# Fitting an antibody to a mixed surface on VorC

How does an antibody grip a surface that is part grease and part hydrogen bond? This site on the ketoisovalerate oxidoreductase subunit VorC sets aromatic and aliphatic side chains among polar groups and exposed backbone. A binder has to cover the first kind without leaving the second buried and unpaired.

The target sequence: MSKSDKKEPYPVINILECKACGRCLLACPKGVLSMSEELNERGYHYVVYKGEGCSGCANCFYTCPEPLAIEIHIPLKEEKAE

The starting antibody Fv: VH: QVQLQESGPGLVKPSETLSLTCTVSGGSISNDYYYWGWIRQPPGKGLEWIGSINHNGFTLYNPSLKSRVTISVDTSKNQFSLKMNSMTAADTAVYYCARVTIRPLSIRYRPLRDWLDYWGQGTLVTVSS VL: QSALTQPPSVSGAPGQRVAISCTGSSANIGYGYAVHWYQQLPRTAPKLLIYGNSNRPSGVPDRFSGSQSGTSASLVITGLQPEDEADYFCQSFDKSQNQLVFGTGTKVTVL

Modelled complex:
Amino acid sequence: MSKSDKKEPYPVINILECKACGRCLLACPKGVLSMSEELNERGYHYVVYKGEGCSGCANCFYTCPEPLAIEIHIPLKEEKAE
Amino acid sequence: QVQLQESGPGLVKPSETLSLTCTVSGGSISNDYYYWGWIRQPPGKGLEWIGSINHNGFTLYNPSLKSRVTISVDTSKNQFSLKMNSMTAADTAVYYCARVTIRPLSIRYRPLRDWLDYWGQGTLVTVSS
Amino acid sequence: QSALTQPPSVSGAPGQRVAISCTGSSANIGYGYAVHWYQQLPRTAPKLLIYGNSNRPSGVPDRFSGSQSGTSASLVITGLQPEDEADYFCQSFDKSQNQLVFGTGTKVTVL
């Protein structure tokens, strides 16, 4: 399955687990994350995805110190021998 | 097919720096779904992940080794490298480079998966006093 | 600490079934990170044997199977063959330590 303008990777943020450390913004090579203007229930300006442009590198997942805050969803690749 | 080959000196003096390079052929290192890792294995012992890097230069390091390890990437040469400072006899091991895949197995898979699908043949590094 | 625990050795006669356990914690296998398995034949590099808990790459015989439950995983070899004599390592990811973690390794001996 290719992106062909329909499916692309994206981060999934668990709003309540984010503590607004900002590491994921700095780690994102595509600049597709920002801080929310709203606070979550724990008082943090959680991170939000801008909705497009993620390349699936997972930097944000690896840099985030909160184990439950970020996951990366990557679409299935059409499998060919490499 | 993708192939990885380690190169560098097989003998390092105590307190000196190990420097290894992994050359990737049969595929491009510039891919967002791969990390490039270094793993070592002391003779007769188990595997220890040292660290990984992606083509953007983002690094992950084993916390126990982080203070003396640097991994770098040169996408124009399709290579990545390991430097490990302050070598001791305990660092004598076979050093492997490997490709780390982060592609999911299905569209609904969570959490992230990361396995090592291609390995180099390994290079023995002896730290001799 | 950051290693997954495996028995040091298991053995079986040709044709028998052997199982290798891989025990982790809630920060790795128990969180839901998949377990992968590598076979290391004598004097060779490790080779991917099982990925994503239970998937076999092309070329791996179906007598090798993997499973995961709770904080543990298992590799099963049925119809044990002499060429299966090797070291076997499991591997997962540990988010609390932010690292790839390998199991302690299991030597399979074919009697």
């Amino acid at each position: 399955m290719s992106k062909s303008d329909k499916k692309e990777p994206y981060p999934v943020i668990n709003i309540l687990e984010c503590k607004a450390c900002g590491r994921c913004l700095l780690a994102c090579p595509k600049g597709v994350l920002s801080m929310s203007e709203e606070l979550n229930e724990r008082g943090y300006h959680y991170v939000v995805y801008k909705g497009e442009g993620c390349s699936g590198c997972a930097n944000c997942f690896y840099t985030c110190p909160e184990p439950l805050a970020i996951e990366i969803h990557i679409p299935l690749k059409e499998e060919k021998a490499e | 097919q993708v192939q990885l080959q380690e190169s560098g000196p097989g003998l390092v003096k105590p307190s000196e720096t190990l420097s290894l390079t992994c050359t990737v052929s049969g595929g491009s290192i510039s891919n967002d779904y791969y990390y490039w890792g270094w793993i070592r294995q002391p003779p007769g012992k188990g595997l220890e992940w040292i660290g990984s890097i992606n083509h953007n230069g983002f690094t992950l390091y084993n916390p126990s080794l982080k203070s003396r390890v640097t991994i770098s990437v040169d996408t124009s040469k399709n290579q990545f490298s390991l430097k490990m400072n302050s070598m001791t006899a305990a660092d004598t091991a076979v050093y492997y480079c490997a490709r780390v895949t982060i592609r999911p197995l299905s569209i609904r898979y969570r959490p992230l998966r990361d396995w090592l699908d291609y390995w180099g043949q390994g290079t023995l590094v002896t730290v001799s006093s | 600490q950051s290693a997954l625990t495996q028995p040091p050795s298991v053995s079986g006669a040709p044709g028998q079934r052997v199982a290798i356990s891989c025990t982790g914690s809630s920060a790795n296998i128990g969180y839901g990170y998949a377990v992968h398995w590598y076979q290391q034949l004598p004097r060779t590099a490790p080779k991917l044997l099982i990925y994503g808990n239970s998937n076999r790459p092309s070329g791996v015989p179906d007598r090798f199977s993997g499973s995961q439950s709770g904080t543990s995983a298992s590799l099963v070899i049925t119809g044990l063959q002499p060429e299966d004599e090797a070291d076997y390592f499991c591997q997962s990811f540990d988010k609390s330590q932010n690292q790839l973690v390998f199991g302690t390794g299991t030597k399979v001996t074919v009697l």

Numbering is sequential along each chain. Antibody residues carry VH or VL, and unprefixed residues belong to the target. Each variant is compared with the parent, the best design so far. All structures and binding effects here are computed, and only experiments could confirm them.

## CDR-L3 and the CDR-H3 loop

Q: What happens with valine in place of VH Ser106 and phenylalanine in place of VL Lys95?

A: Predicted affinity falls sharply. VL Lys95 hydrogen-bonds to the backbone of Phe61 and Cys64 and rests against Phe61 and Pro67. Phenylalanine cannot donate those bonds and finds no lasting contact. The valine reaches His73, but the binder shifts and VH Ile102 loses Cys57 and Ile74.

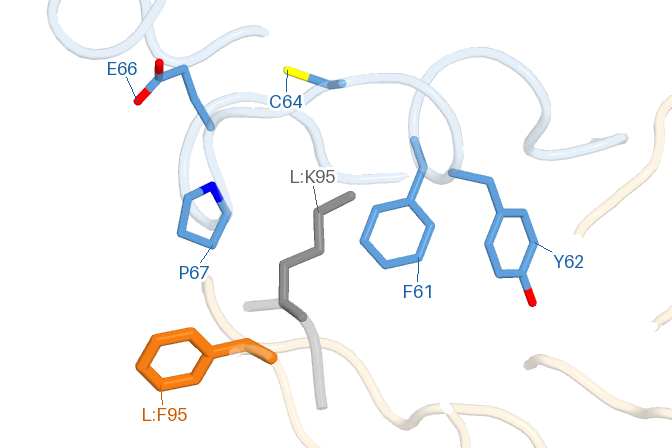
Phenylalanine in place of VL Lys95 near Phe61, Cys64 and Pro67, with the old side chain gray, the new one orange and target residues blue. Dashes in these pictures mark polar contacts in a single prediction; some don't hold up in repeat predictions, and the text doesn't count them.

Q: How about threonine in place of VH Pro104 and tryptophan in place of VH Ser106?

A: The pair is predicted to destabilize the complex. The threonine lies against Ile72, whereas proline covered Ile74, and the tryptophan's backbone bonds to His73. The binder moves, and VH Ile102 also leaves Ile74, which may outweigh the gains.

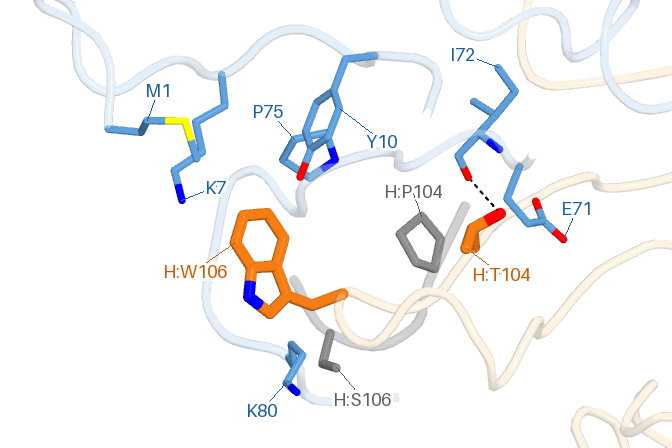
Threonine in place of VH Pro104 and tryptophan in place of VH Ser106, with Glu71, Ile72 and Pro75.

Q: And valine in place of VH Pro104, with asparagine in place of VH Arg110?

A: The calculation disfavors this too. Valine trades Ile74 for Glu71 and Ile72, while asparagine gives up the arginine's faint contact with Glu71 and His73. VL Tyr31 also loses its bond to the Pro67 backbone.

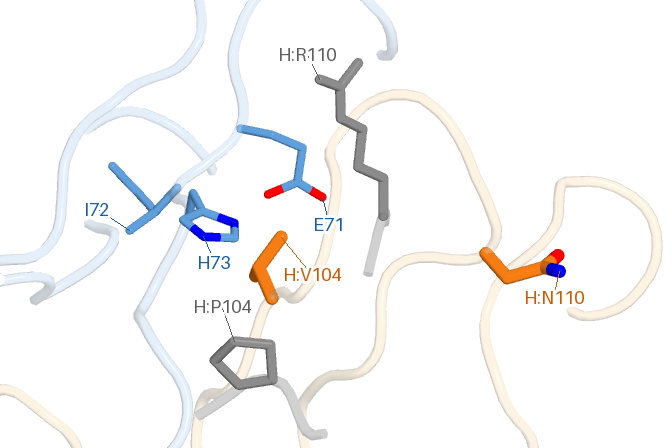
Valine in place of VH Pro104 and asparagine in place of VH Arg110 near Glu71, Ile72 and His73, with the old binder overlaid on the new pose.

## Around Asn59 and Tyr62

Q: What does alanine in place of VH Asp32 do alongside glutamine in place of VH Asn54?

A: The variant is strongly disfavored, and no reliable pose emerges. In the parent, VH Asp32 sits against Ser55 and Cys57, and VH Asn54 hydrogen-bonds to Asn59. A longer amide may overshoot that partner.

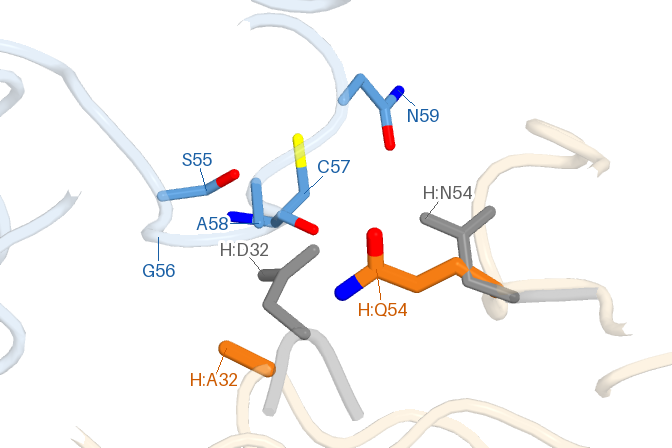
Alanine in place of VH Asp32 and glutamine in place of VH Asn54, beside Ser55, Cys57 and Asn59.

Q: What about asparagine in place of VH Tyr33, leucine in place of VH Phe58 and proline in place of VH Leu60?

A: Predicted affinity drops steeply, with no dependable model of the complex. Originally VH Tyr33 covers Gly56 and Ile74, VH Phe58 spans Asn59, Tyr62 and Thr63, and VH Leu60 adjoins Tyr62. Shrinking them together probably sacrifices too much packing.

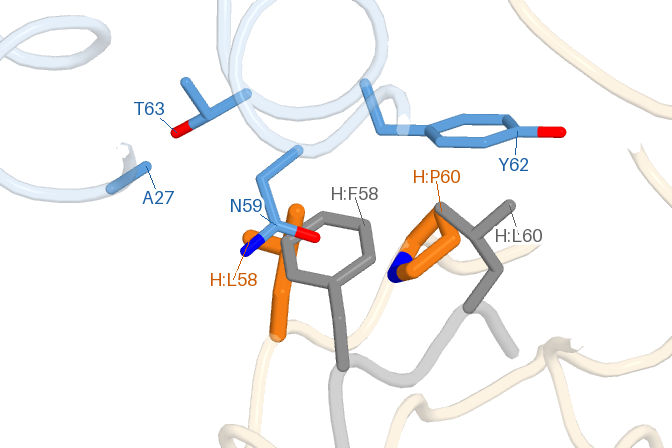
Leucine in place of VH Phe58 and proline in place of VH Leu60, near Asn59, Tyr62 and Thr63.

Q: How does glycine in place of VH Asn54 fare with glutamine in place of VH Asn56?

A: The calculation disfavors it. Glutamine keeps the contact with Pro29, but glycine has no side chain to bond with Asn59. VH Leu112 also slips off Phe61 and Tyr62.

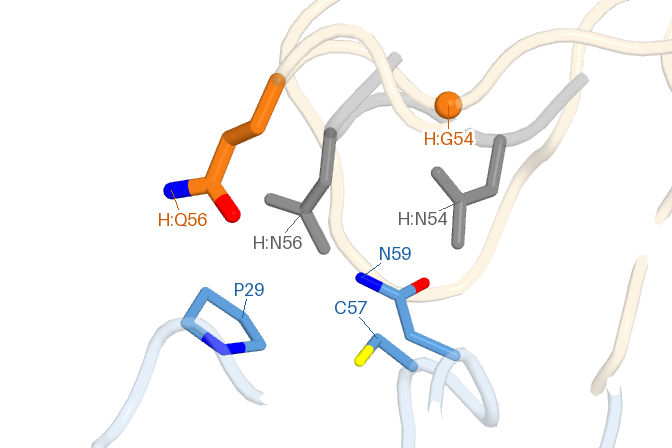
Glycine in place of VH Asn54 and glutamine in place of VH Asn56, with Pro29, Cys57 and Asn59.

Q: What follows from isoleucine in place of VH Phe58 and serine in place of VL Tyr33?

A: The swaps are predicted to destabilize the complex severely, leaving its pose uncertain. Both remove rings that lie against the target's helix, with VL Tyr33 meeting Phe61. The smaller replacements probably cannot supply those broad faces.

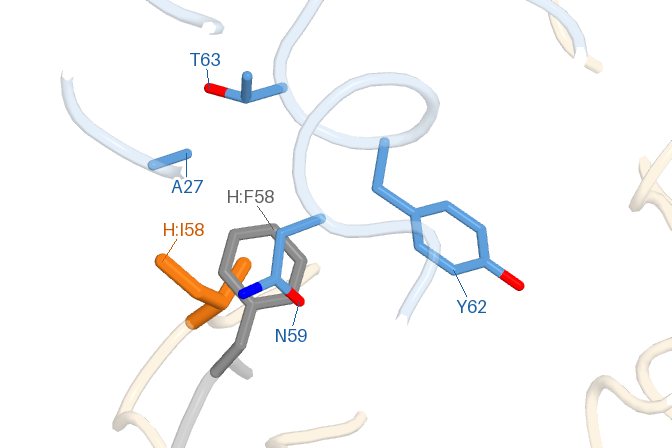
Isoleucine in place of VH Phe58, near Asn59, Tyr62 and Thr63.

## The strand around Ile72 and the neighboring helix

Q: What does serine in place of VH Pro104 do alone?

A: Predicted affinity is essentially unchanged. Serine keeps the Ile74 contact, adds His73, and hydrogen-bonds to the backbone of Ile72 and Ile74. The new bonds may merely repay the cost of displacing water and losing proline's rigidity. The parent stays.

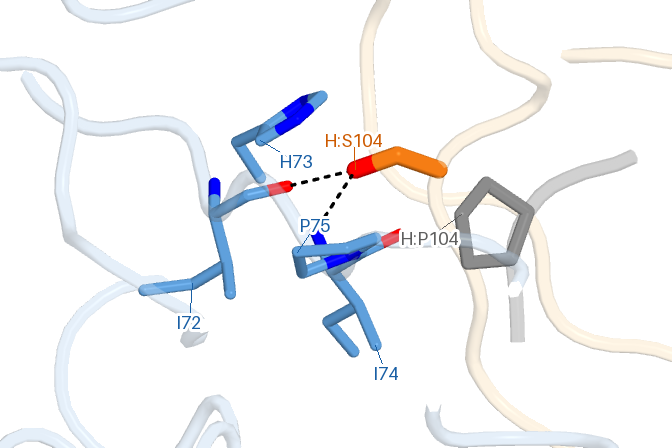
Serine in place of VH Pro104, beside Ile72, His73 and Ile74.

Q: What about alanine in place of VH Tyr35, tyrosine in place of VH Phe58 and tryptophan in place of VL Tyr33?

A: This set is heavily disfavored and yields no trustworthy pose. VH Tyr35 bonds to Asn59 and the Cys57 backbone while leaning on Tyr62, a combination alanine cannot offer. The two enlarged rings might also crowd the helix.

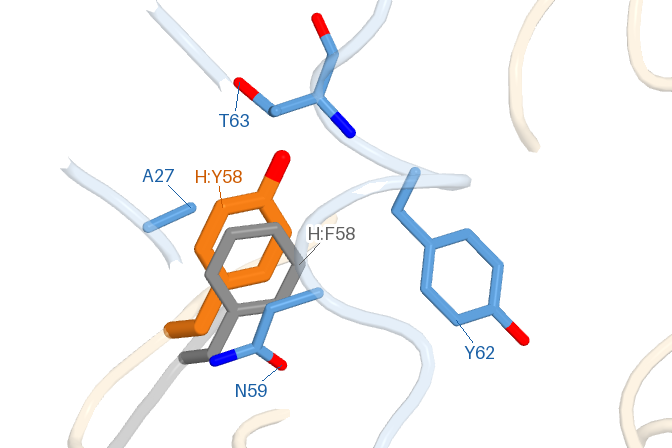
Tyrosine in place of VH Phe58, with Ala27, Asn59, Tyr62 and Thr63.

Q: Does leucine in place of VH Ile107 matter?

A: The calculation is indifferent. Isoleucine touches Leu76 and leucine has no lasting partner, so this peripheral contact appears dispensable. The swap is not kept.

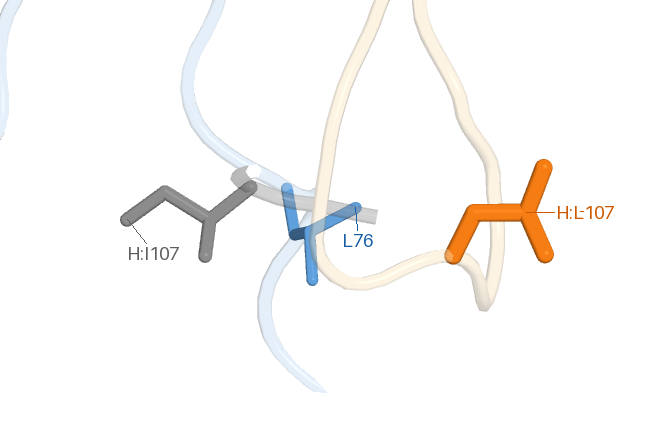
Leucine in place of VH Ile107 near Leu76, with the old binder overlaid on the new pose.

Q: What happens with serine in place of VH Pro104, arginine in place of VH Pro111 and leucine in place of VL Tyr31?

A: Predicted affinity rises, and this becomes the parent. Where VH Pro111 had no steady partner, arginine forms a salt bridge with Glu71, which also gains a hydrogen bond from VL Tyr33. Serine lies against His73 and Ile74. Leucine gives up the tyrosine's bond to the Pro67 backbone and only grazes Pro67 and Leu68. Since serine alone was neutral, the charge pair is a plausible explanation, though it is never tested separately.

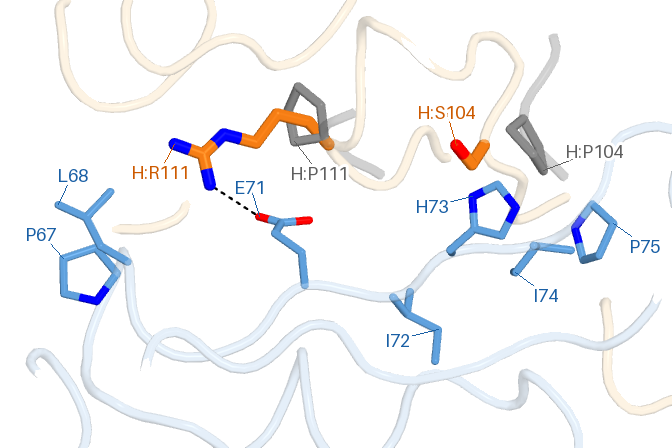
Serine in place of VH Pro104 and arginine in place of VH Pro111, with Glu71, His73 and Ile74.

Q: And serine in place of VH Arg103?

A: It is predicted to stabilize the complex and is carried forward. In this parent the arginine only brushes Ile74 and Glu79, and serine is similarly detached. However, VH Leu105 now meets Pro75 and VH Ser106 bonds to His73. Removing a bulky, underused side chain may let the loop settle.

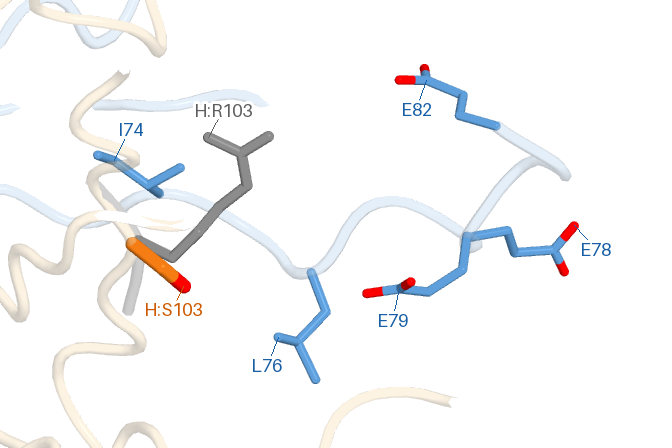
Serine in place of VH Arg103, near Ile74, Leu76 and Glu79.

## From Pro29 and Ser55 to Phe61

Q: What comes of leucine in place of VH Tyr34 and tyrosine in place of VH Asn56?

A: The calculation favors the pair, and both swaps join the parent. The new tyrosine retains Pro29, extends to Cys57 and hydrogen-bonds to Ser55, so a ring with a polar tip seems suited to this patch. VH position 34 makes no steady contact either way, although an indirect contribution is possible.

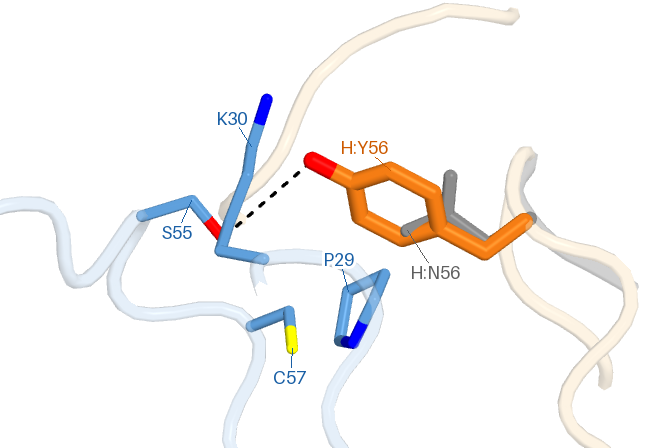
Tyrosine in place of VH Asn56, with Pro29, Ser55 and Cys57.

Q: What about glycine in place of VH Tyr33, arginine in place of VH Tyr56 and aspartate in place of VH Ser106?

A: Predicted affinity plunges. Glycine abandons Ile74 and scarcely reaches Gly56. Arginine keeps Pro29 but loses Ser55 and Cys57, and brings positive charge near Lys30, where repulsion is likely. Aspartate only skims His73, replacing a serine with no steady contact in this parent.

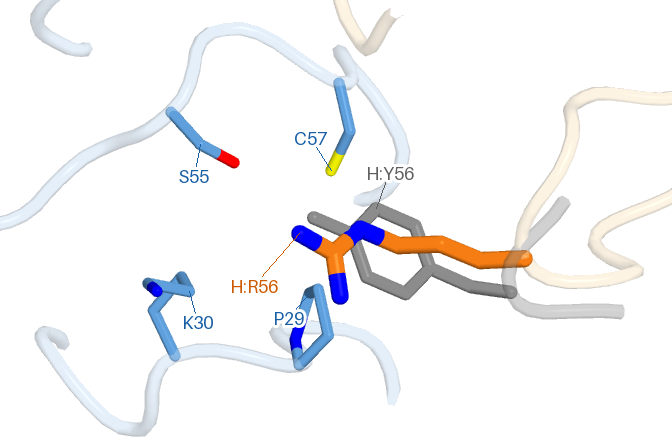
Arginine in place of VH Tyr56, with Pro29, Lys30, Ser55 and Cys57.

Q: How does tyrosine in place of VL Phe93 compare?

A: Predicted affinity holds level, and the parent stays. Either ring sits against Phe61 and Tyr62, and the added hydroxyl finds no hydrogen bond to the target.

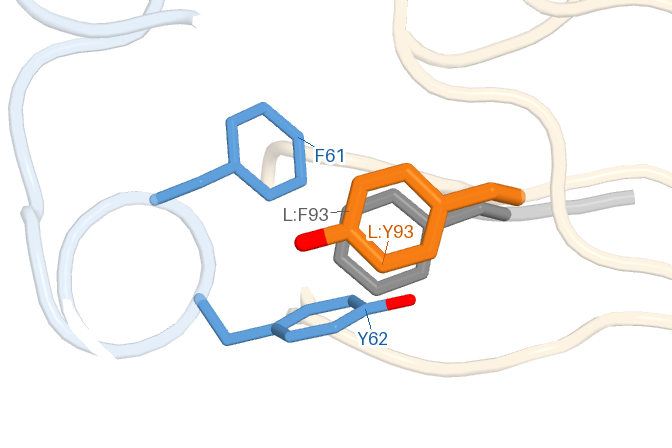
Tyrosine in place of VL Phe93, beside Phe61 and Tyr62.

Q: What happens with asparagine in place of VH Tyr33 and phenylalanine in place of VL Lys95?

A: Together they are predicted to destabilize the complex. Asparagine bonds to the backbone of Ser55 and Gly56 but leaves Ile74. Phenylalanine preserves the packing on Phe61 and Pro67 but loses lysine's backbone bonds. Each supplies a different chemistry from the one its spot seems to prefer.

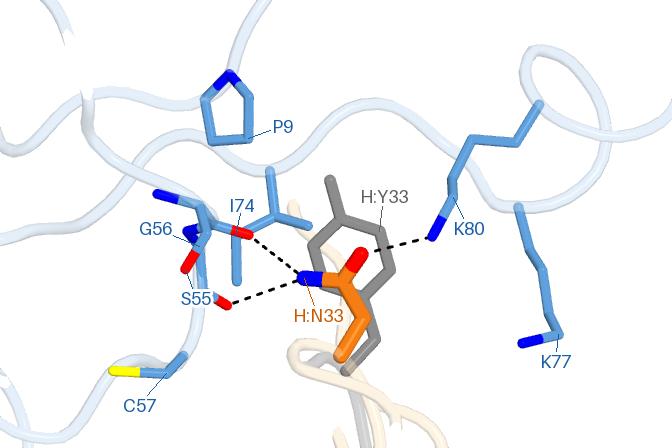
Asparagine in place of VH Tyr33, near Ser55, Gly56 and Ile74.

Q: And lysine in place of VH Tyr33, with tyrosine in place of VH Leu112?

A: Predicted affinity falls. Lysine holds Ile74 but loses Gly56. VH Leu112 nestles among Ala58, Phe61, Tyr62 and Ile72, whereas tyrosine makes no steady contact and the binder shifts. The ring may be too large for that niche.

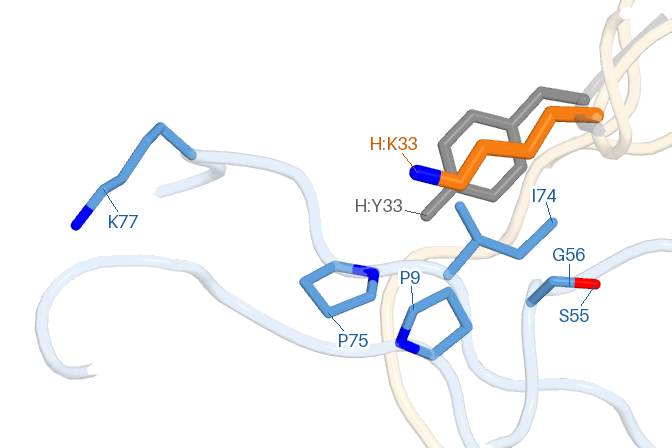
Lysine in place of VH Tyr33, near Gly56 and Ile74.

## What this surface asks for

The best design carries VH Leu34, Tyr56, Ser103, Ser104 and Arg111, plus VL Leu31. Its predicted affinity is far above the start's, and its interface is confidently modelled.

Its sequence: VH: QVQLQESGPGLVKPSETLSLTCTVSGGSISNDYLYWGWIRQPPGKGLEWIGSINHYGFTLYNPSLKSRVTISVDTSKNQFSLKMNSMTAADTAVYYCARVTISSLSIRYRRLRDWLDYWGQGTLVTVSS VL: QSALTQPPSVSGAPGQRVAISCTGSSANIGLGYAVHWYQQLPRTAPKLLIYGNSNRPSGVPDRFSGSQSGTSASLVITGLQPEDEADYFCQSFDKSQNQLVFGTGTKVTVL

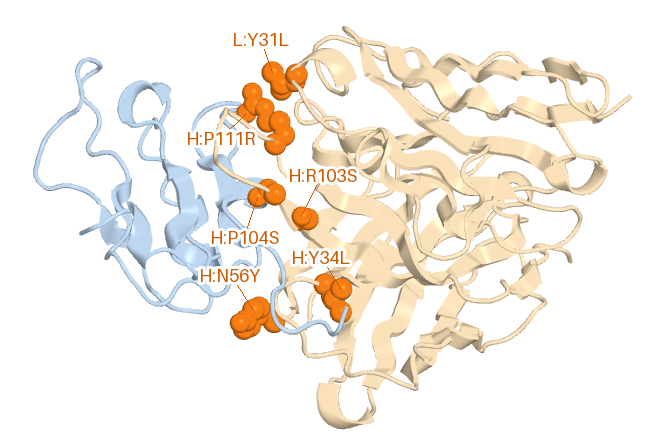
The final complex, with the target pale blue, the binder pale orange and side chains that differ from the start as orange spheres.

The predictions favor a hydrophobic center around Phe61 and Tyr62: rings at VH 35, VH 58, VL 33 and VL 93, with leucines at VH 60 and 112. VH Tyr33 and Ile102 cover Ile74. Polar groups complete the fit, with VH Tyr35 and Asn54 bonding to Asn59, VH Asp114 to Tyr62, and VL Lys95 and Asn98 to the target backbone.

At the edges, the favored designs pair VH Arg111 with Glu71, lay VH Tyr56 across Pro29, Ser55 and Cys57, and keep VH 103 small. The calculations argue against stripping the central rings, removing the hydrogen-bonding groups at VH 54 and VL 95, enlarging VH 112, or placing positive charge beside Lys30. Those warnings come from combined swaps, so each position's share remains an inference.